# Reading an Interface: A Minibinder on a Tautomerase-Like Protein

The target is a 4-oxalocrotonate tautomerase-like domain-containing protein from Pseudomonadota. Enzymes of this family are known for using an amino-terminal proline in catalysis.

Target sequence: MPIIRITVPEGTELSKKDIIRTEIKSAVLRTLAPKETKYDYVSVSEAHGVIGDGLPVVDVDLRPGREAERKKALVDAIARILFDALNVDSKDIYVLFRENVAENHYTGGSPLPEWKPASHLDSSDQ

The binder is a 66-residue minibinder that lays two of its helices, helix 2 and helix 3, and its C-terminal tail against the target.

Starting binder sequence: SELEEEIERILERLGSYNPEYRDDFERNLEVYRKNFEDLSDEELLKLAKRIARDYIIAYENSDGYD

The site on the target is mostly helical, with loops at its edge. It is rich in positive charge: R21, K25, R30, K35, K38, R70 and K116. Two acids, D18 and E23, sit among these, and I19, L29, A33, P34, P113 and W115 offer nonpolar surface. Every structure and binding effect described here is a computer estimate, and only experiments could confirm it.

Each variant below is compared with the parent, meaning the best design so far. The starting design is the first parent.

## 1. V31A

V31 sits on helix 2 of the binder. What happens when this valine is cut back to alanine?

Result: V31A is predicted to bind more weakly, so the parent stays. In the parent, V31 packs against the target's D18; A31 only grazes R21 and T22. Nearby, N28, Y32 and N35 each lose a packing contact, although Y32 gains hydrogen bonds to T22 and S26. A likely reason is that alanine is too small to fill the space valine occupied.

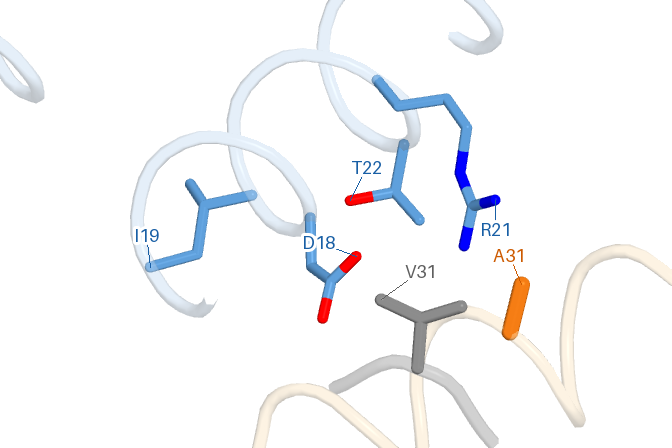
Close-up of V31A, with the old side chain in gray, the new one in orange and target residues D18, I19, R21 and T22 in blue. Each close-up shows one of several predicted models, with close polar atoms joined by dashes; the text follows the consensus of the predictions, so the two can differ.

## 2. A58M

A58 is a small residue on helix 3. Does a long, flexible methionine do better there?

Result: the predicted binding of A58M is about the same, and the parent is kept. A58 packs on the target's L29 and A33. M58 keeps both and also reaches P34, K35 and T37. The contacts do not explain why this extra reach brings no gain.

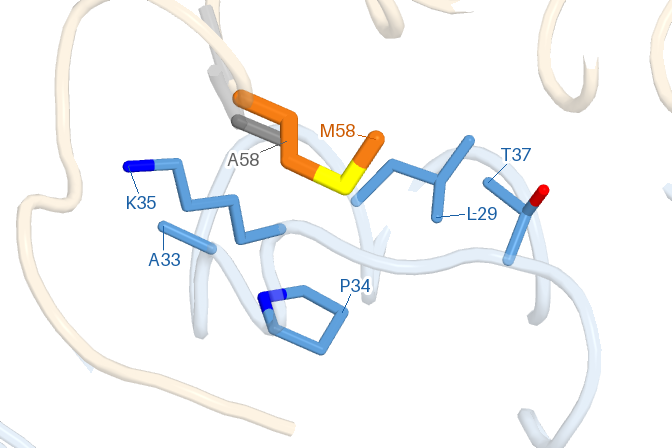
Close-up of A58M with target residues L29, A33, P34, K35 and T37.

## 3. R50N/S62L

Two mutations arrive together: R50 on helix 3 loses its charge to asparagine, and S62, in the loop after that helix, becomes the greasy leucine. Can the interface absorb both?

Result: R50N/S62L is predicted to bind far more weakly, and the parent stays. In the parent, R50 forms a salt bridge with the target's E23, while S62 hydrogen-bonds with A33, K35 and W115. In the variant, neither new residue is placed reliably enough to read its contacts. Losing a charge partner for E23 and a polar group at 62 may both hurt, but the pair cannot be separated.

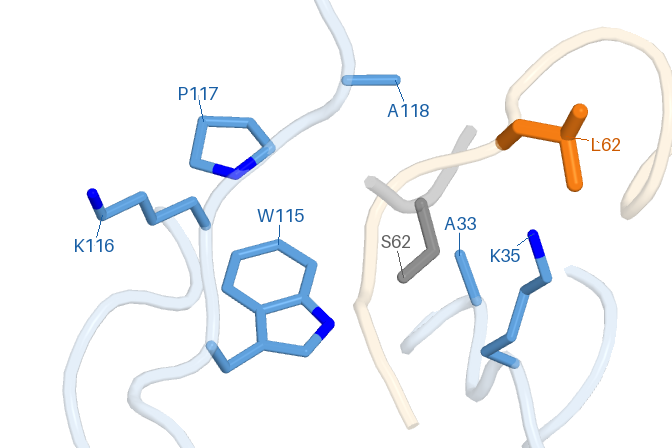
Close-up of S62L with target residues A33, K35, W115, K116, P117 and A118.

## 4. D66W

D66 is the binder's last residue. Is a large aromatic tryptophan a better ending than an acid?

Result: D66W is predicted to bind more weakly, so the parent carries on. D66 forms a salt bridge with the target's R63 and packs on E36. W66 still packs on E36 and adds P113, but the neighboring Y65 loses its own P113 contact. The lost charge pairing probably outweighs the added aromatic surface.

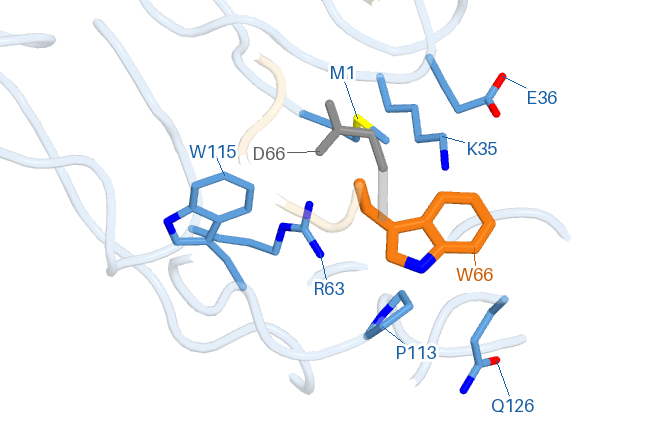
Close-up of D66W with target residues M1, K35, E36, R63, P113, W115 and Q126.

## 5. N35K/I51V

On helix 2, N35 becomes a long, positively charged lysine; on helix 3, I51 is trimmed slightly to valine. How does the pair fare?

Result: N35K/I51V is predicted to bind far more weakly, and the parent remains. N35 packs on the target's S15 and I19 and hydrogen-bonds to D18; K35 keeps only the I19 contact. I51 has little contact to lose. The salt bridge between R50 and the target's E23 also disappears, which may contribute, though the drop cannot be assigned to either mutation.

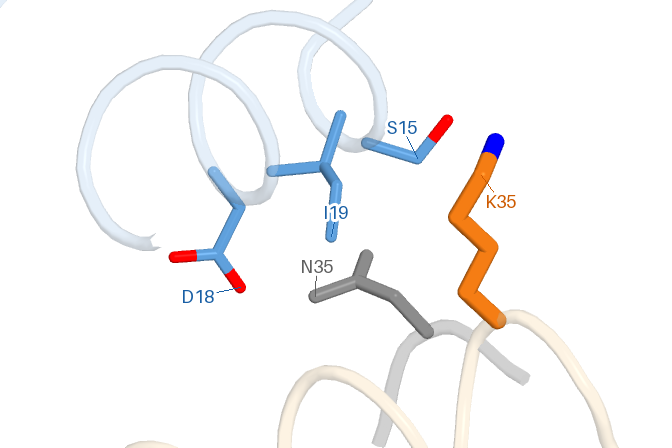
Close-up of N35K with target residues S15, D18 and I19.

## 6. N35S

The same position now gets a small polar residue, and nothing else changes. Is serine enough at 35?

Result: N35S comes out about level with the parent in predicted binding, and the parent is kept. S35 still packs on the target's I19 but gives up the S15 contact and the hydrogen bond to D18, and Y32 lets go of I19. This suggests that asparagine's extra contacts are worth little here.

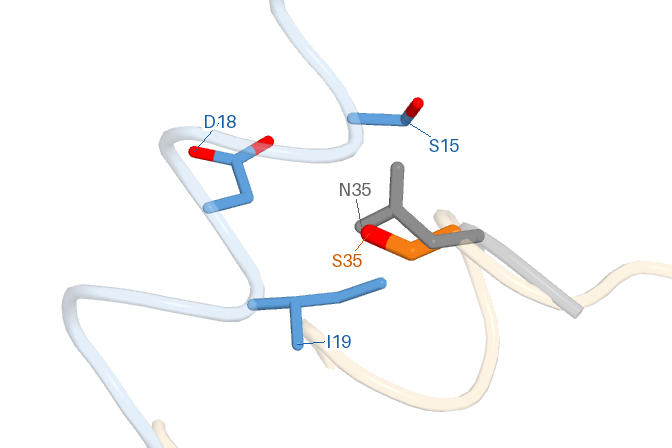
Close-up of N35S with target residues S15, D18 and I19.

## 7. N28D/Y65D

Two aspartates go in: one replaces N28 on helix 2, the other replaces Y65 in the C-terminal tail. Does more negative charge suit this surface?

Result: N28D/Y65D is predicted to bind more tightly and becomes the new parent, so both mutations carry forward. N28 only packs on the target's T22, whereas D28 keeps that contact and adds a salt bridge with K25. At 65, the tyrosine's packing on P113 shrinks to a faint touch. The new charge pair at 28 is a plausible source of the gain, but the two mutations were not tested apart.

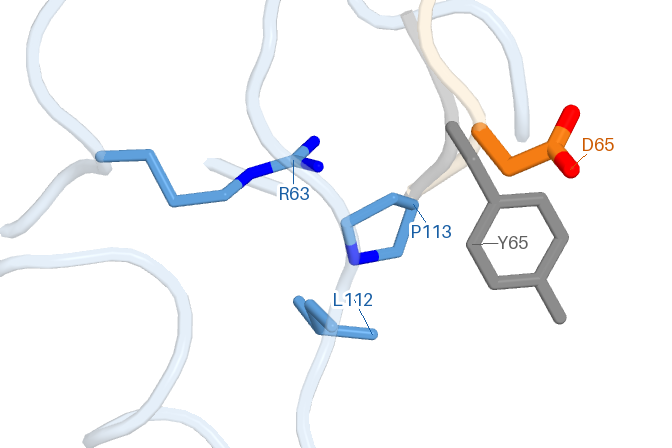
Close-up of Y65D with target residues R63, L112 and P113.

## 8. A58G

Position 58 returns, this time losing its side chain altogether. Does glycine cost anything?

Result: A58G shows about the same predicted binding, and the parent stays. A58 packs on the target's L29, A33 and P34, while G58 merely brushes them. With methionine also neutral here, the side chain at 58 seems to contribute little by itself.

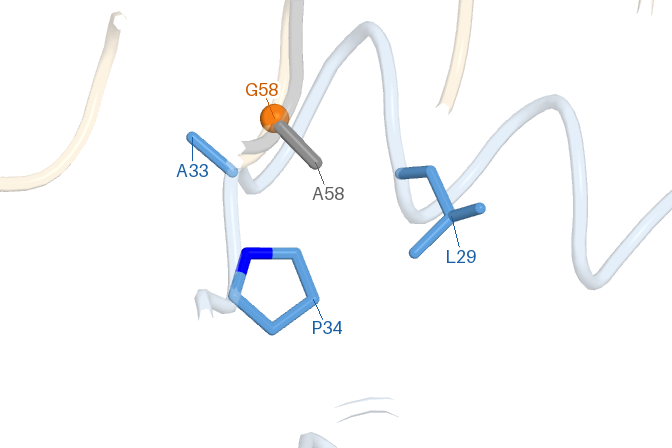
Close-up of A58G with target residues L29, A33 and P34.

## 9. D54S/N61Y

Both mutations fall on helix 3: D54 loses its charge to serine, and N61 becomes a bulky tyrosine. Is this a good exchange?

Result: D54S/N61Y is predicted to bind more weakly, so the parent is retained. D54 forms a salt bridge with the target's R30; S54 cannot, though it still hydrogen-bonds to S26 and packs on L29. Y61 keeps the backbone hydrogen bond with A118 and adds nothing. The lost charge pair is a reasonable suspect, with N61Y's share unknown.

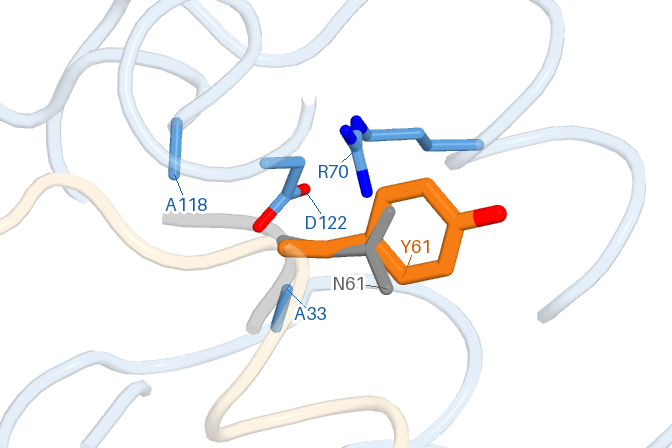
Close-up of N61Y with target residues A33, R70, A118 and D122.

## 10. N61E/D65N

N61 now takes a glutamate, while D65 in the tail gives up its charge to asparagine. Does it matter where the negative charge sits?

Result: N61E/D65N is predicted to bind more tightly and becomes the new parent, with both mutations kept. E61 holds the backbone hydrogen bond with the target's A118, gains a salt bridge with R70 and packs on L121. Residue 65 has only faint contacts before and after. The new charge pair at 61 probably helps, though the mutations came together.

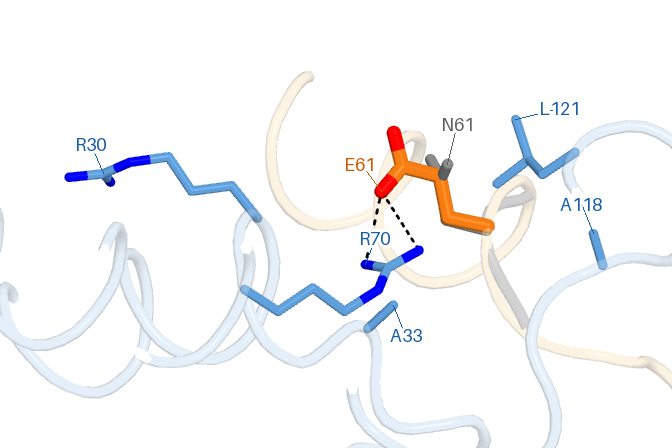
Close-up of N61E with target residues R30, A33, R70, A118 and L121.

## 11. D24L/F36S

This variant swaps polarity in both directions: D24 on helix 2 becomes leucine, and F36, in the loop after it, becomes serine. Do the changes add up to anything?

Result: D24L/F36S has about the same predicted binding as the parent, which stays. D24 hydrogen-bonds to the target's T37, and L24 packs on it instead. F36 packs on I19, a contact S36 does not replace. Two opposing effects could be canceling, or both positions could be tolerant; the contacts do not say which.

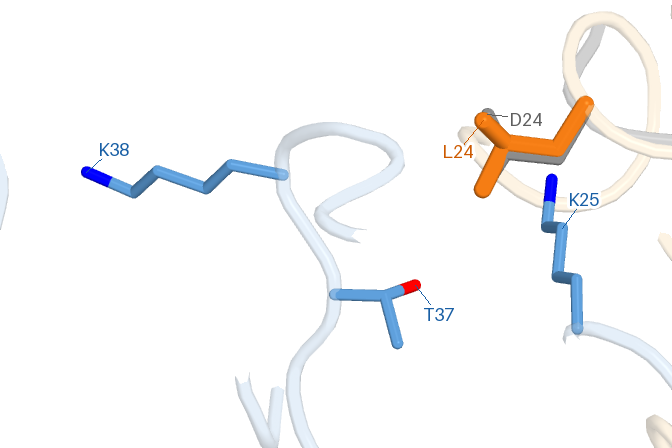
Close-up of D24L with target residues K25, T37 and K38.

## 12. R50H/A58V

On helix 3, R50 becomes histidine and A58 becomes valine. Can histidine stand in for arginine?

Result: R50H/A58V is predicted to bind far more weakly, and the parent stays. The parent's R50 pairs with the target's E23, and A58 packs on L29 and A33; the model cannot place either replacement with confidence. Since glycine and methionine are both tolerated at 58, losing arginine's firm positive charge is the likelier culprit, but valine was never tried alone.

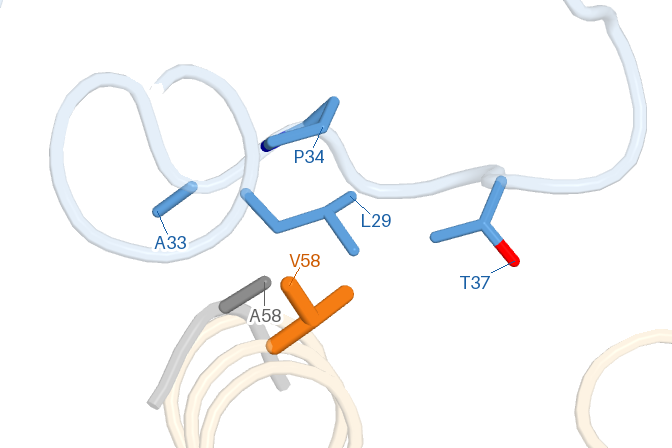
Close-up of A58V with target residues L29, A33, P34 and T37.

## 13. I51V/E61D

Two trims on helix 3: I51 to valine, and E61 to aspartate, which keeps the charge on a shorter arm. Is the charge alone enough?

Result: I51V/E61D is predicted to bind more weakly, so the parent is kept. D61 preserves the salt bridge with the target's R70 and the backbone hydrogen bond with A118, but no longer packs on L121. S62 also loses W115, while residue 51 barely meets S26 either way. The shorter acid may simply reach less surface, though I51V could share the blame.

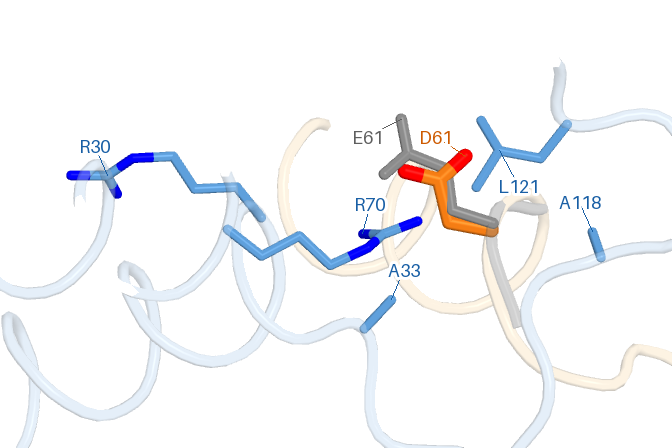
Close-up of E61D with target residues R30, A33, R70, A118 and L121.

## 14. D28E

At position 28 on helix 2, aspartate becomes glutamate: same charge, longer arm. Does length matter here?

Result: D28E is predicted to bind more tightly and becomes the new parent. D28 forms a salt bridge with the target's K25. E28 keeps it, adds another with R21 and hydrogen-bonds to T22. D24 also pairs with K25 now, while hydrogen bonds from D24, D54 and Y55 are lost. The longer acid probably gains by meeting two positive charges.

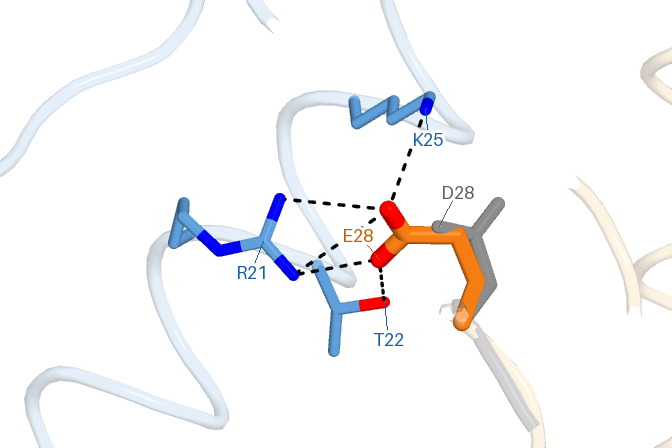
Close-up of D28E with target residues R21, T22 and K25.

## 15. E20F/Y32G

On helix 2, E20 becomes phenylalanine and Y32 is stripped down to glycine. What does the helix lose or gain?

Result: E20F/Y32G is predicted to bind more weakly, and the parent stays. F20 packs on the target's E36 and K38 but forfeits the salt bridge with K38. Y32 packs on I19, T22 and E23 and hydrogen-bonds to E23; G32 has no lasting contact. Losing a large aromatic side chain likely hurts, though E20F may add to the damage.

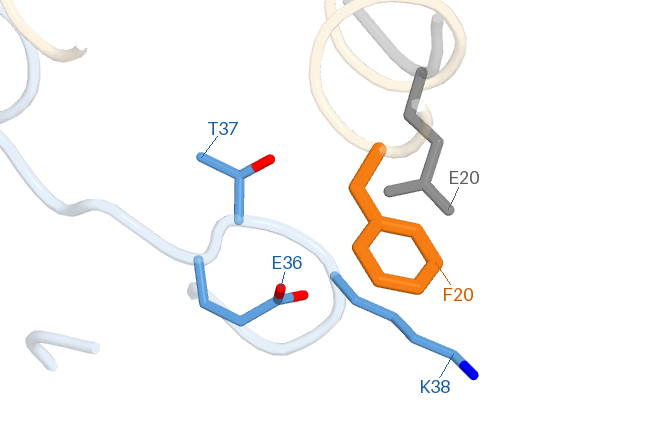
Close-up of E20F with target residues E36, T37 and K38.

## 16. V31W/S62Y

Two small residues become large aromatics: V31 on helix 2 and S62 in the loop after helix 3. Is there room for them?

Result: V31W/S62Y is predicted to bind far more weakly, and the parent stays. V31 packs on the target's D18 and T22, while W31 packs on D18 and R21. S62 packs on A33 and W115, but Y62 finds no stable partner, and the whole binder shifts its position. Excess bulk is a fair explanation, without showing which residue is responsible.

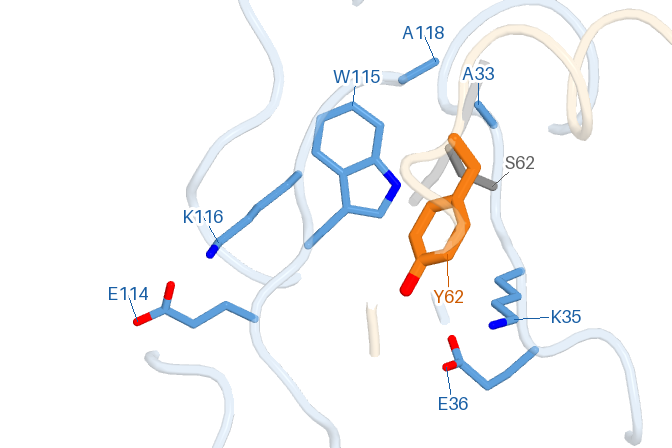
Close-up of S62Y with target residues A33, K35, E36, E114, W115, K116 and A118.

## The final design

The best design overall is the D28E variant. Relative to the starting design it carries N28E, N61E and Y65N, and it is predicted to bind far more tightly.

Final binder sequence: SELEEEIERILERLGSYNPEYRDDFERELEVYRKNFEDLSDEELLKLAKRIARDYIIAYEESDGND

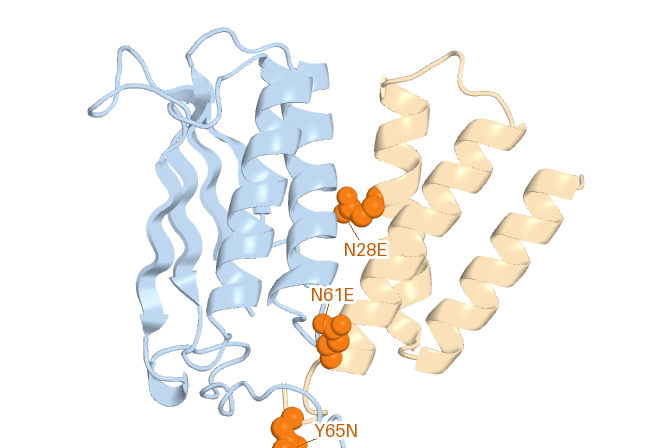
The whole final complex, with the target in pale blue, the binder in pale orange and the side chains that differ from the start as orange spheres.

## What this target wants from a binder

The predictions favor acids placed opposite the target's positive charges. Position 28 is the clearest case: glutamate, facing R21 and K25, is preferred over aspartate in a direct comparison. Position 61 also seems to want glutamate, near R70, although every change there came with another. D54, opposite R30, and D66, which pairs with R63 in the starting design, look worth keeping; only the D66 evidence comes from a single mutation.

The target's own acid, E23, calls for the reverse. Arginine at 50 pairs with it, and both variants that replace R50 fall far behind, each with a second mutation on board.

Between the charges, the fit seems to be close. Position 31 favors valine: alanine alone is worse, and tryptophan fails in company. Y32 appears to be a useful aromatic anchor, and S62 is best left small and polar, though both were tested only in pairs. Position 58 tolerates glycine, alanine or methionine, and position 35 accepts asparagine or serine, while lysine there is risky.

What to avoid, then, is removing a charge that has a partner, adding bulk at 31 or 62, and assuming that more contact always means tighter predicted binding.